# Mutating a minibinder against a steroid Delta-isomerase

The binder covers one face of a helix and the neighboring loops on a steroid Delta-isomerase from Chloroflexota. This surface mixes an exposed tryptophan and a proline-rich loop with polar and charged side chains. The binder has 70 residues and meets the target with two helices. All structures and binding effects here are computed estimates that experiments would need to confirm.

Target sequence: MNESIARAWLGQLARAWKTQDADAMAELFTDDATDQTDPFKPPVRGKENLRQGFAWWMRDQRDIHITIGQVDVIGNRFYAEIDSSWTVVSSGEKIQERGLLVCDLEENKARTMREFWKTHKG

Starting binder: SRREELERRADELQDEFWRLIFIRQDLQDQIKKAGGADKKELKAQAKEVRQQLKAVFDEPGRVKEQIAAL

A model of the two together, with the target as the first chain:
């Protein structure tokens, strides 16, 4: 895997997020993929569970902005700096997140994803 | 207040959603190992969890609309 492949995958993730398309987002993952959103909790496992989690998380967002920063690749793993922001539809609250996404790709689909975020409400 | 009640309900739904997701995940793992009548019962439980997840997913839209209307 190279940086170009990682950035293409990240571009597809960002597009699925901005259009709030949980089905498209889930298709970026393998059937038995895991997504660990909290390092102190077990990962979500399985494409359908991931799809439902993505749908839940995006359900109340608008004005979604995503910036892909530094991307580093080691073997089949990439590390990506991501900045994002959105507005909570129901309250108008502004949310900003900055962090790191660590993914292992298998044939252009993520087998594992680990997420490390700091969230700022502003 | 009405707003505080709705916000508590939204937090409860957040917790319930993730609780159900991990229960479903655990049931799926058990189904892979099970056979016979045990597998049938586990699949019935998984179907019930899927129905509960749908209900939890659909409720927050109504709660958020009620908060926005205040």
């Amino acid at each position: 895997m190279n940086e170009s492949i990682a950035r293409a995958w990240l571009g597809q993730l960002a597009r699925a997020w901005k259009t709030q398309d949980a089905d498209a987002m889930a298709e970026l993952f393998t059937d038995d993929a895991t997504d660990q959103t909290d390092p102190f909790k077990p990962p979500v496992r399985g494409k359908e569970n991931l799809r439902q989690g993505f749908a839940w998380w995006m359900r109340d967002q608008r004005d979604i902005h995503i910036t892909i920063g530094q991307v580093d690749v080691i073997g089949n793993r990439f590390y990506a700096e991501i900045d994002s922001s959105w507005t909570v539809v129901s309250s108008g609250e502004k949310i900003q997140e900055r962090g790191l996404l660590v993914c292992d790709l298998e044939e252009n689909k993520a087998r594992t994803m680990r997420e490390f975020w700091k969230t700022h409400k502003g | 207040s009405r707003r505080e009640e709705l916000e508590r309900r939204a937090d409860e739904l957040q917790d319930e959603f993730w609780r159900l997701i991990f229960i479903r995940q655990d049931l799926q793992d058990q189904i892979k190992k099970a056979g016979g009548a045990d597998k049938k019962e586990l699949k019935a439980q998984a179907k019930e969890v899927r129905q509960q997840l749908k209900a939890v997913f659909d409720e927050p839209g109504r709660v958020k609309e009620q908060i926005a209307a205040l």

Every mutation is in the binder. Each design is made from, and compared with, the best design so far.

1. Would Gln14Asn + Ile67Leu make the binder worse or better at binding the target? Better, by prediction, and both mutations are kept. On the first helix, the shorter Asn14 retains the hydrogen bond to target Trp56 but gives up packing against it. On the second, Leu67 rests on target Ser90, where isoleucine had no steady contact. The backbone of binder Phe57 also gains a hydrogen bond to target Arg59. Either mutation could be responsible.

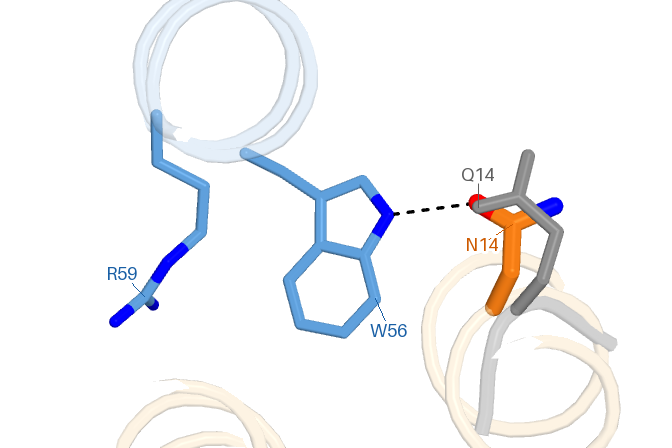
Gln14Asn beside target Trp56 and Arg59, with the old side chain gray, the new one orange and target residues blue. In every panel, a dashed line is a polar contact in that particular model; the text follows the consensus of the predictions, so the two can differ.

2. Does Phe22Ile reduce predicted binding? Yes, it reduces it, and the mutation is dropped. Binder Phe22 lies against target Pro42, Pro43 and Val44. The isoleucine design cannot be placed reliably on the target, so its contacts are unknown. One possibility is that a side chain branching close to the backbone suits this helical position poorly.

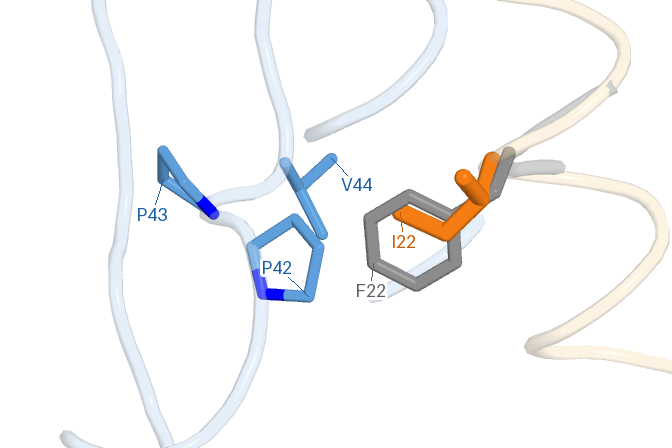
Phe22Ile with target Pro42, Pro43 and Val44.

3. Does Phe17Met + Val56Ser make this a weaker binder in the model? Yes, much weaker, and no dependable binding arrangement emerges. Binder Phe17 covers target Gln52, Gly53 and Trp56, while binder Val56 meets the same tryptophan from the second helix. Exchanging a flat ring for a flexible chain, and a nonpolar group for a hydroxyl, probably loosens the hydrophobic enclosure around it.

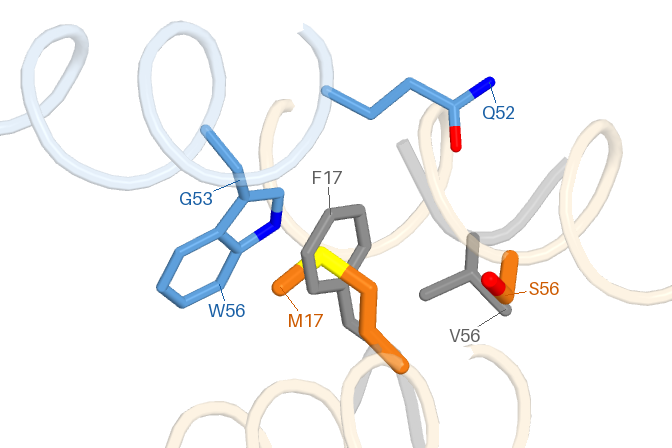
Phe17Met + Val56Ser with target Gln52, Gly53 and Trp56.

4. Does Gln25Phe + Lys64Glu weaken or strengthen predicted binding? It weakens it greatly, leaving the binder's placement uncertain. Binder Gln25 hydrogen-bonds to the backbone of target Pro43 and Arg45, which a phenyl ring cannot do. Binder Lys64 bonds to the backbone of target Arg59 and touches target Val89. Glutamate there would bring negative charge near target Asp60. Either change could hurt.

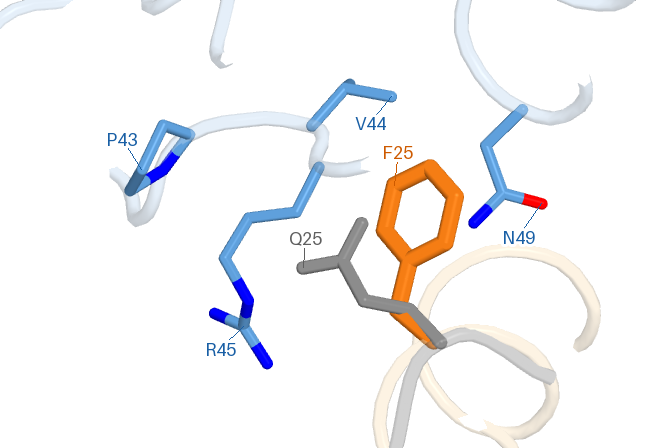
Gln25Phe, laid onto the earlier design's pose, with target Pro43, Val44, Arg45 and Asn49.

5. Is Pro60Asn predicted to give a better binder, a worse one or an equivalent one? A far better one, and Asn60 is carried forward. Both residues pack against target Trp56. Elsewhere, binder Ile21 gains contact with target Asn49, and binder Trp18 loses contact with target Trp56. These small shifts hardly explain the gain. Proline lacks a backbone NH for helical hydrogen bonding, so removing it may let the second helix settle better.

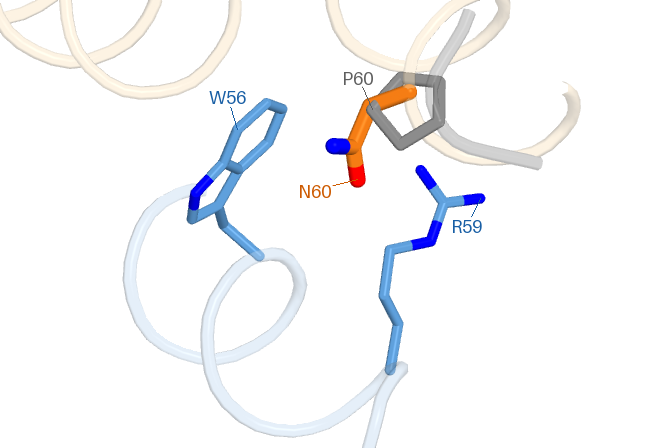
Pro60Asn with target Trp56 and Arg59.

6. Should Lys39Arg be considered a gain-of-binding variant? No, predicted binding is about neutral, and Lys39 stays. Neither side chain at this second-helix position touches the target steadily, and the positive charge is conserved, so little change is expected.

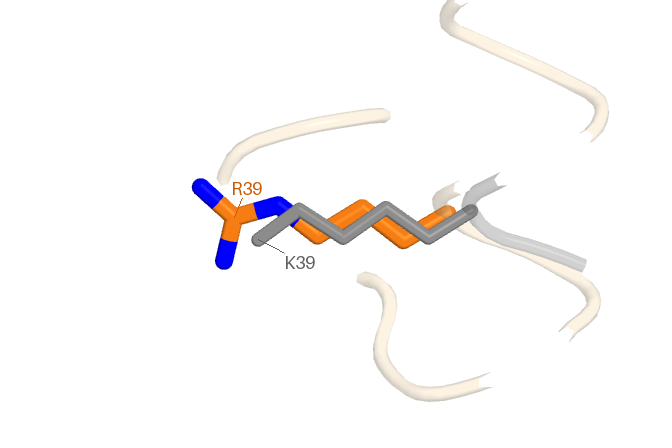
Lys39Arg, with no target residue close enough to draw.

7. Would Gln25Ser + Ala68Asn make the binder worse or better? Far worse, by prediction. Ser25 still bonds to the backbone of target Arg45 and adds a hydrogen bond to target Asn49, but loses glutamine's packing on target Val44 and Arg45. Binder Ile21 shifts from target Asn49 and Gln52 to Val44. Binder position 68 only grazes target Val89 and Ser90 either way. The lost reach at position 25 is the likelier cause, though it is not tested alone.

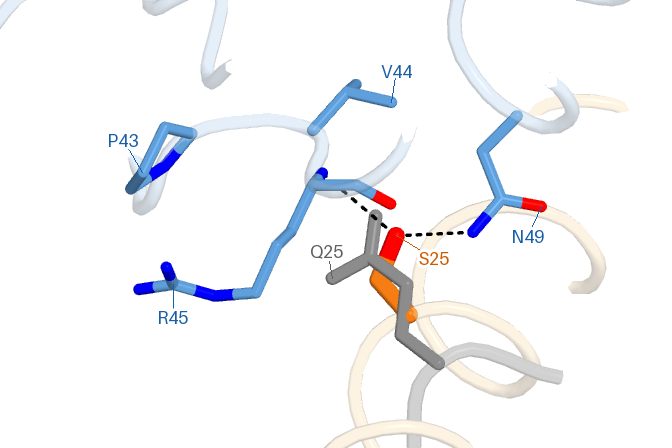
Gln25Ser with target Pro43, Val44, Arg45 and Asn49.

8. Does Phe22Met + Gln25Tyr reduce predicted binding? Yes, sharply, and the model finds no reliable way to seat the binder. The original residues together cover the target loop from Pro42 to Arg45. Methionine removes one ring, while tyrosine puts another where a slender amide met the target backbone. A poor fit against the loop is plausible, but the two effects cannot be separated.

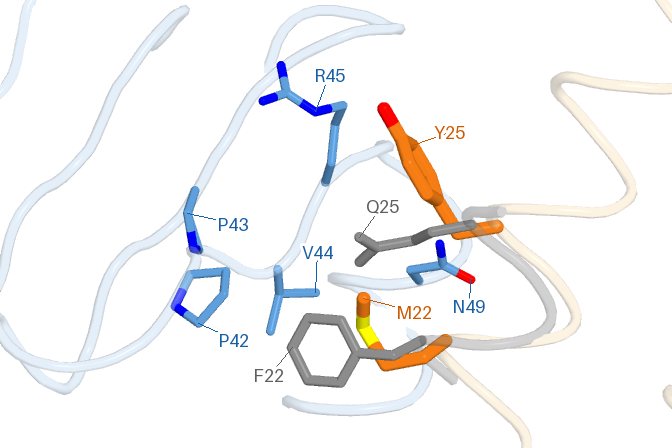
Gln25Tyr + Phe22Met with target Pro42, Pro43, Val44, Arg45 and Asn49.

9. Does Leu13Asp + Asn60Gln make this a weaker binder? No, predicted binding is essentially unchanged, and neither mutation is kept. Asp13 packs on target Trp56, which leucine only brushed. The longer Gln60 keeps its contact with that tryptophan, bonds to its backbone and reaches target Arg59. Losses elsewhere, including binder Lys64's packing on target Asp60, may offset these additions.

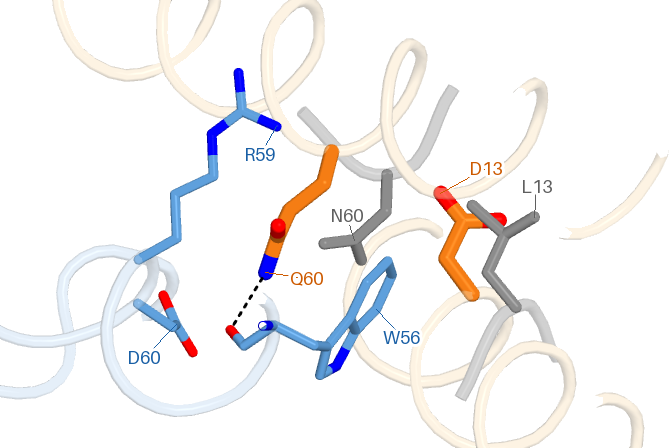
Asn60Gln + Leu13Asp with target Trp56, Arg59 and Asp60.

10. Does Arg24Leu weaken or strengthen predicted binding? It strengthens it, and Leu24 joins the best design so far. Binder Arg24 hydrogen-bonded to target Gln52, whereas leucine only skims target Glu48, Asn49 and Gln52. Binder Ile21 also loses contact with target Asn49. The contacts do not explain the improvement, although a compact, helix-friendly residue may be easier to accommodate than a long, charged one.

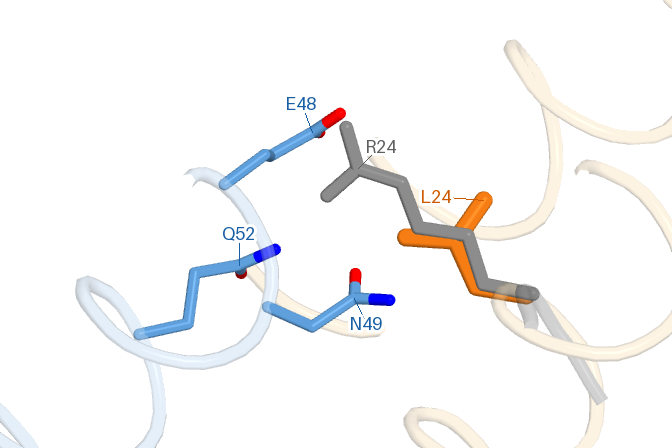
Arg24Leu with target Glu48, Asn49 and Gln52.

11. Is Leu53Phe + Phe57Tyr predicted to be better, worse or equivalent? Worse. Binder Phe57 lies on target Ala55 and Trp56. Tyr57 keeps the tryptophan and contacts target Arg59, but leaves the alanine. Phe53 loses leucine's faint contact with target Gln52, and binder Ile21 leaves that glutamine too. The added bulk at either position may disturb the fit along the target helix.

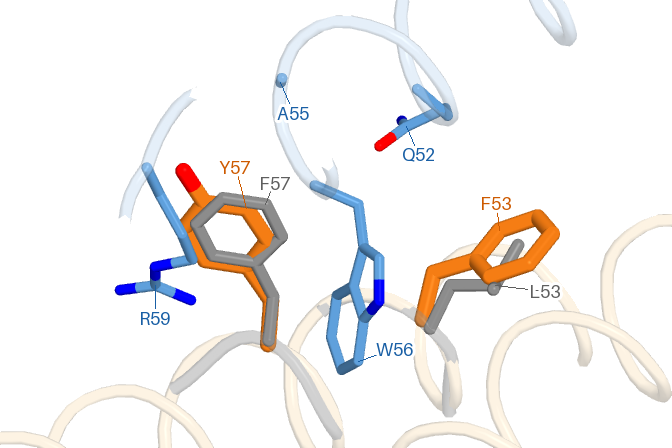
Phe57Tyr + Leu53Phe with target Gln52, Ala55, Trp56 and Arg59.

12. Should Asn14Asp + Phe22Tyr count as a gain-of-binding variant? No, computed binding is about the same, and the pair is set aside. Asp14 preserves the hydrogen bond to target Trp56, consistent with both side chains offering an acceptor oxygen. Tyr22 stays on target Pro42 and bonds to its backbone, but gives up target Pro43 and Val44, apparently an even trade.

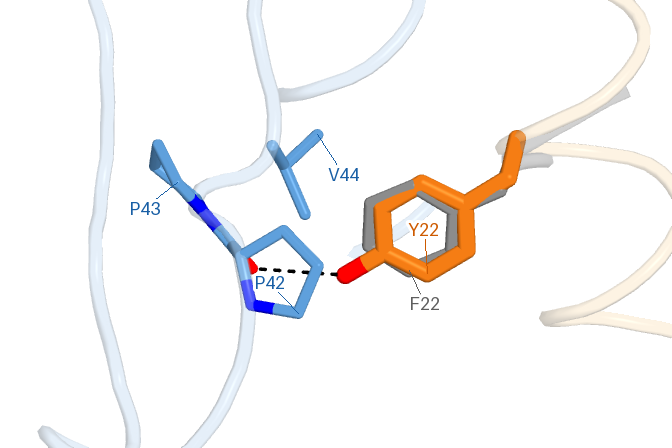
Phe22Tyr with target Pro42, Pro43 and Val44.

13. Would Phe57Leu + Ala68Pro make the binder worse or better? Far worse, by prediction. Leu57 touches target Trp56 but, like tyrosine, misses target Ala55. Pro68 loses alanine's light contact with target Val89 and Ser90 and may distort the end of the second helix. The missing ring and the new proline are both plausible causes.

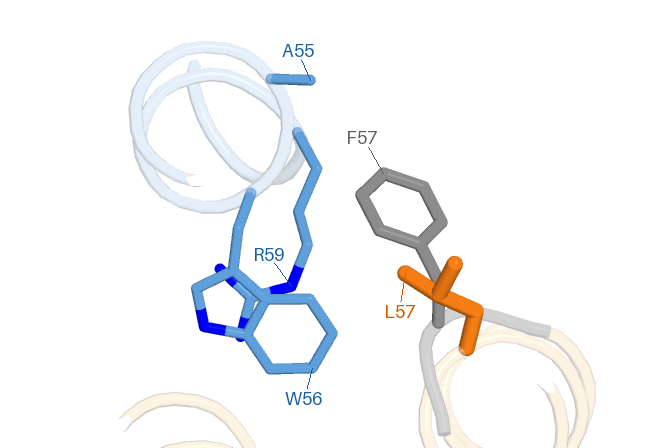
Phe57Leu with target Ala55, Trp56 and Arg59.

14. Does Asp29Glu + Leu53Ile reduce predicted binding? No, it increases it, and both mutations are carried forward. Glu29 keeps the salt bridge to target Arg45 and, being one carbon longer, also packs against it. Ile53 grazes target Gln52 just as leucine did, while binder Trp18 loses contact with target Val44. Glutamate's reach and greater helix preference may help, but its share of the gain is unknown.

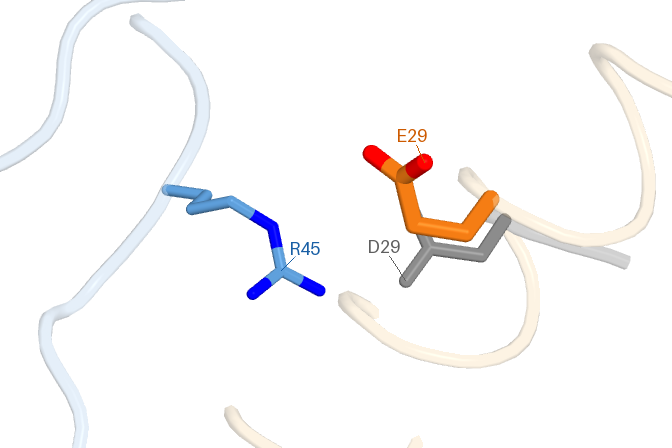
Asp29Glu with target Arg45.

15. Does Gln28Glu + Lys64Gln make this a weaker binder in the model? Yes, far weaker. Binder Gln28 bonds to target Glu48 and Asn49, but Glu28 keeps only the asparagine and brings like charges together. Neutral Gln64 gives up lysine's salt bridge to target Asp60. Binder Arg50 also loses its salt bridge to target Glu48, and binder Phe57 its backbone bond to target Arg59. Both mutations probably suit the target's acidic residues less well.

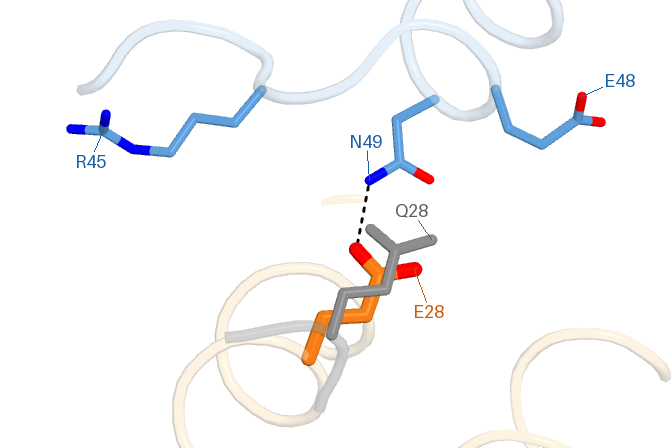
Gln28Glu with target Arg45, Glu48 and Asn49.

16. Does Phe22Lys weaken or strengthen predicted binding? Neither, as it holds about steady, and Phe22 stays. Lysine makes no lasting contact with the target's Pro42 to Val44 stretch, and binder Gln25 loses its bond to target Pro43. New contacts may compensate: binder Asp26 forms a salt bridge with target Arg45, binder Trp18 reaches target Trp57, and binder Ile21 regains target Asn49. Lost ring packing alone therefore seems unable to explain the isoleucine result.

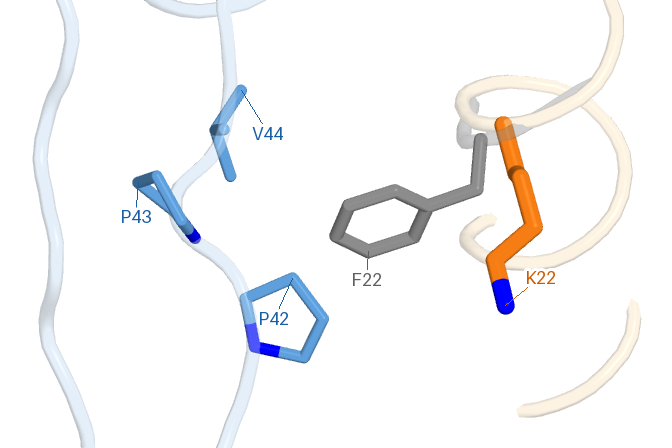
Phe22Lys with target Pro42, Pro43 and Val44.

17. Is Ile21Leu predicted to be better, worse or equivalent? Worse. Binder Ile21 rests on target Gln52, whereas its isomer meets target Val44 and Asn49. Binder Asn60 and Lys64 gain contacts with target Arg59, but binder Gln28 and Arg50 both let go of target Glu48. The different branching may shift the binder enough to break that polar network.

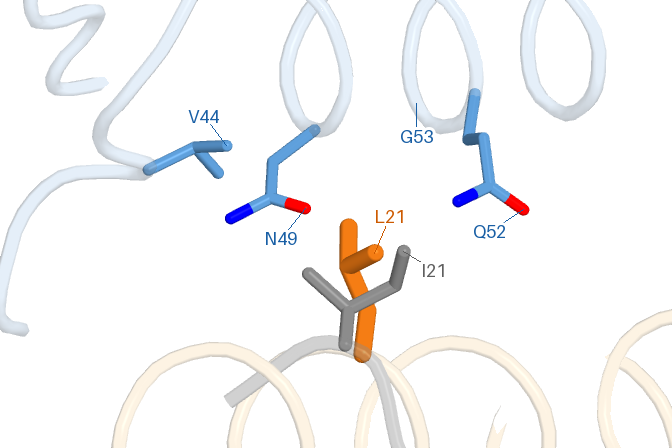
Ile21Leu with target Val44, Asn49, Gln52 and Gly53.

18. Should Glu29Leu be considered a gain-of-binding variant? No, predicted binding is about neutral, and Glu29 stays. Leucine gives up both the salt bridge and the packing with target Arg45. Binder Trp18 replaces binder Gln25 against target Val44, and binder Lys64 gains target Ser90. The salt bridge appears dispensable, perhaps because water competes for these charges or the new packing compensates.

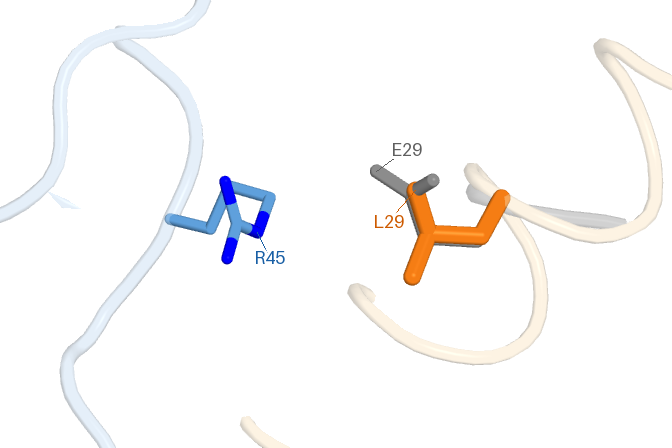
Glu29Leu with target Arg45.

The best design overall is design 14, which carries Gln14Asn + Arg24Leu + Asp29Glu + Leu53Ile + Pro60Asn + Ile67Leu. It is predicted to bind far better than the starting binder, with a confidently modelled interface.

Final binder: SRREELERRADELNDEFWRLIFILQDLQEQIKKAGGADKKELKAQAKEVRQQIKAVFDENGRVKEQLAAL

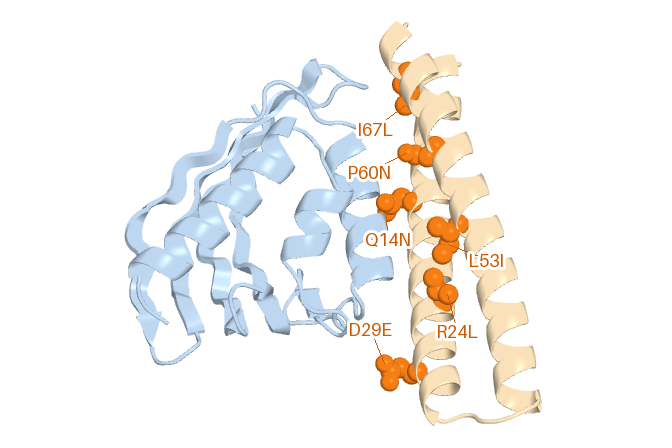
The final complex, with the target pale blue, the binder pale orange and side chains that differ from the start as orange spheres.

The predictions favor a largely hydrophobic enclosure around target Trp56, made by binder Phe17, Trp18, Val56 and Phe57, with a hydrogen-bond acceptor at binder position 14. They favor a polar amide over proline at binder position 60, isoleucine over leucine at 21, and leucine over arginine at 24.

Around this center, they favor binder Gln25 against the target's loop backbone, binder Gln28 and Arg50 at target Glu48, and positively charged binder Lys64 at target Asp60. Binder Leu67 adds packing on target Ser90. Binder positions 22 and 29 are more forgiving, accepting lysine and leucine respectively, although isoleucine at 22 fares poorly.

The predictions argue against rings or serine at binder position 25, negative charge at 28, loss of positive charge at 64, and replacing Phe17, Val56 or Phe57. These warnings all come from paired mutations, so they are less certain for any one position.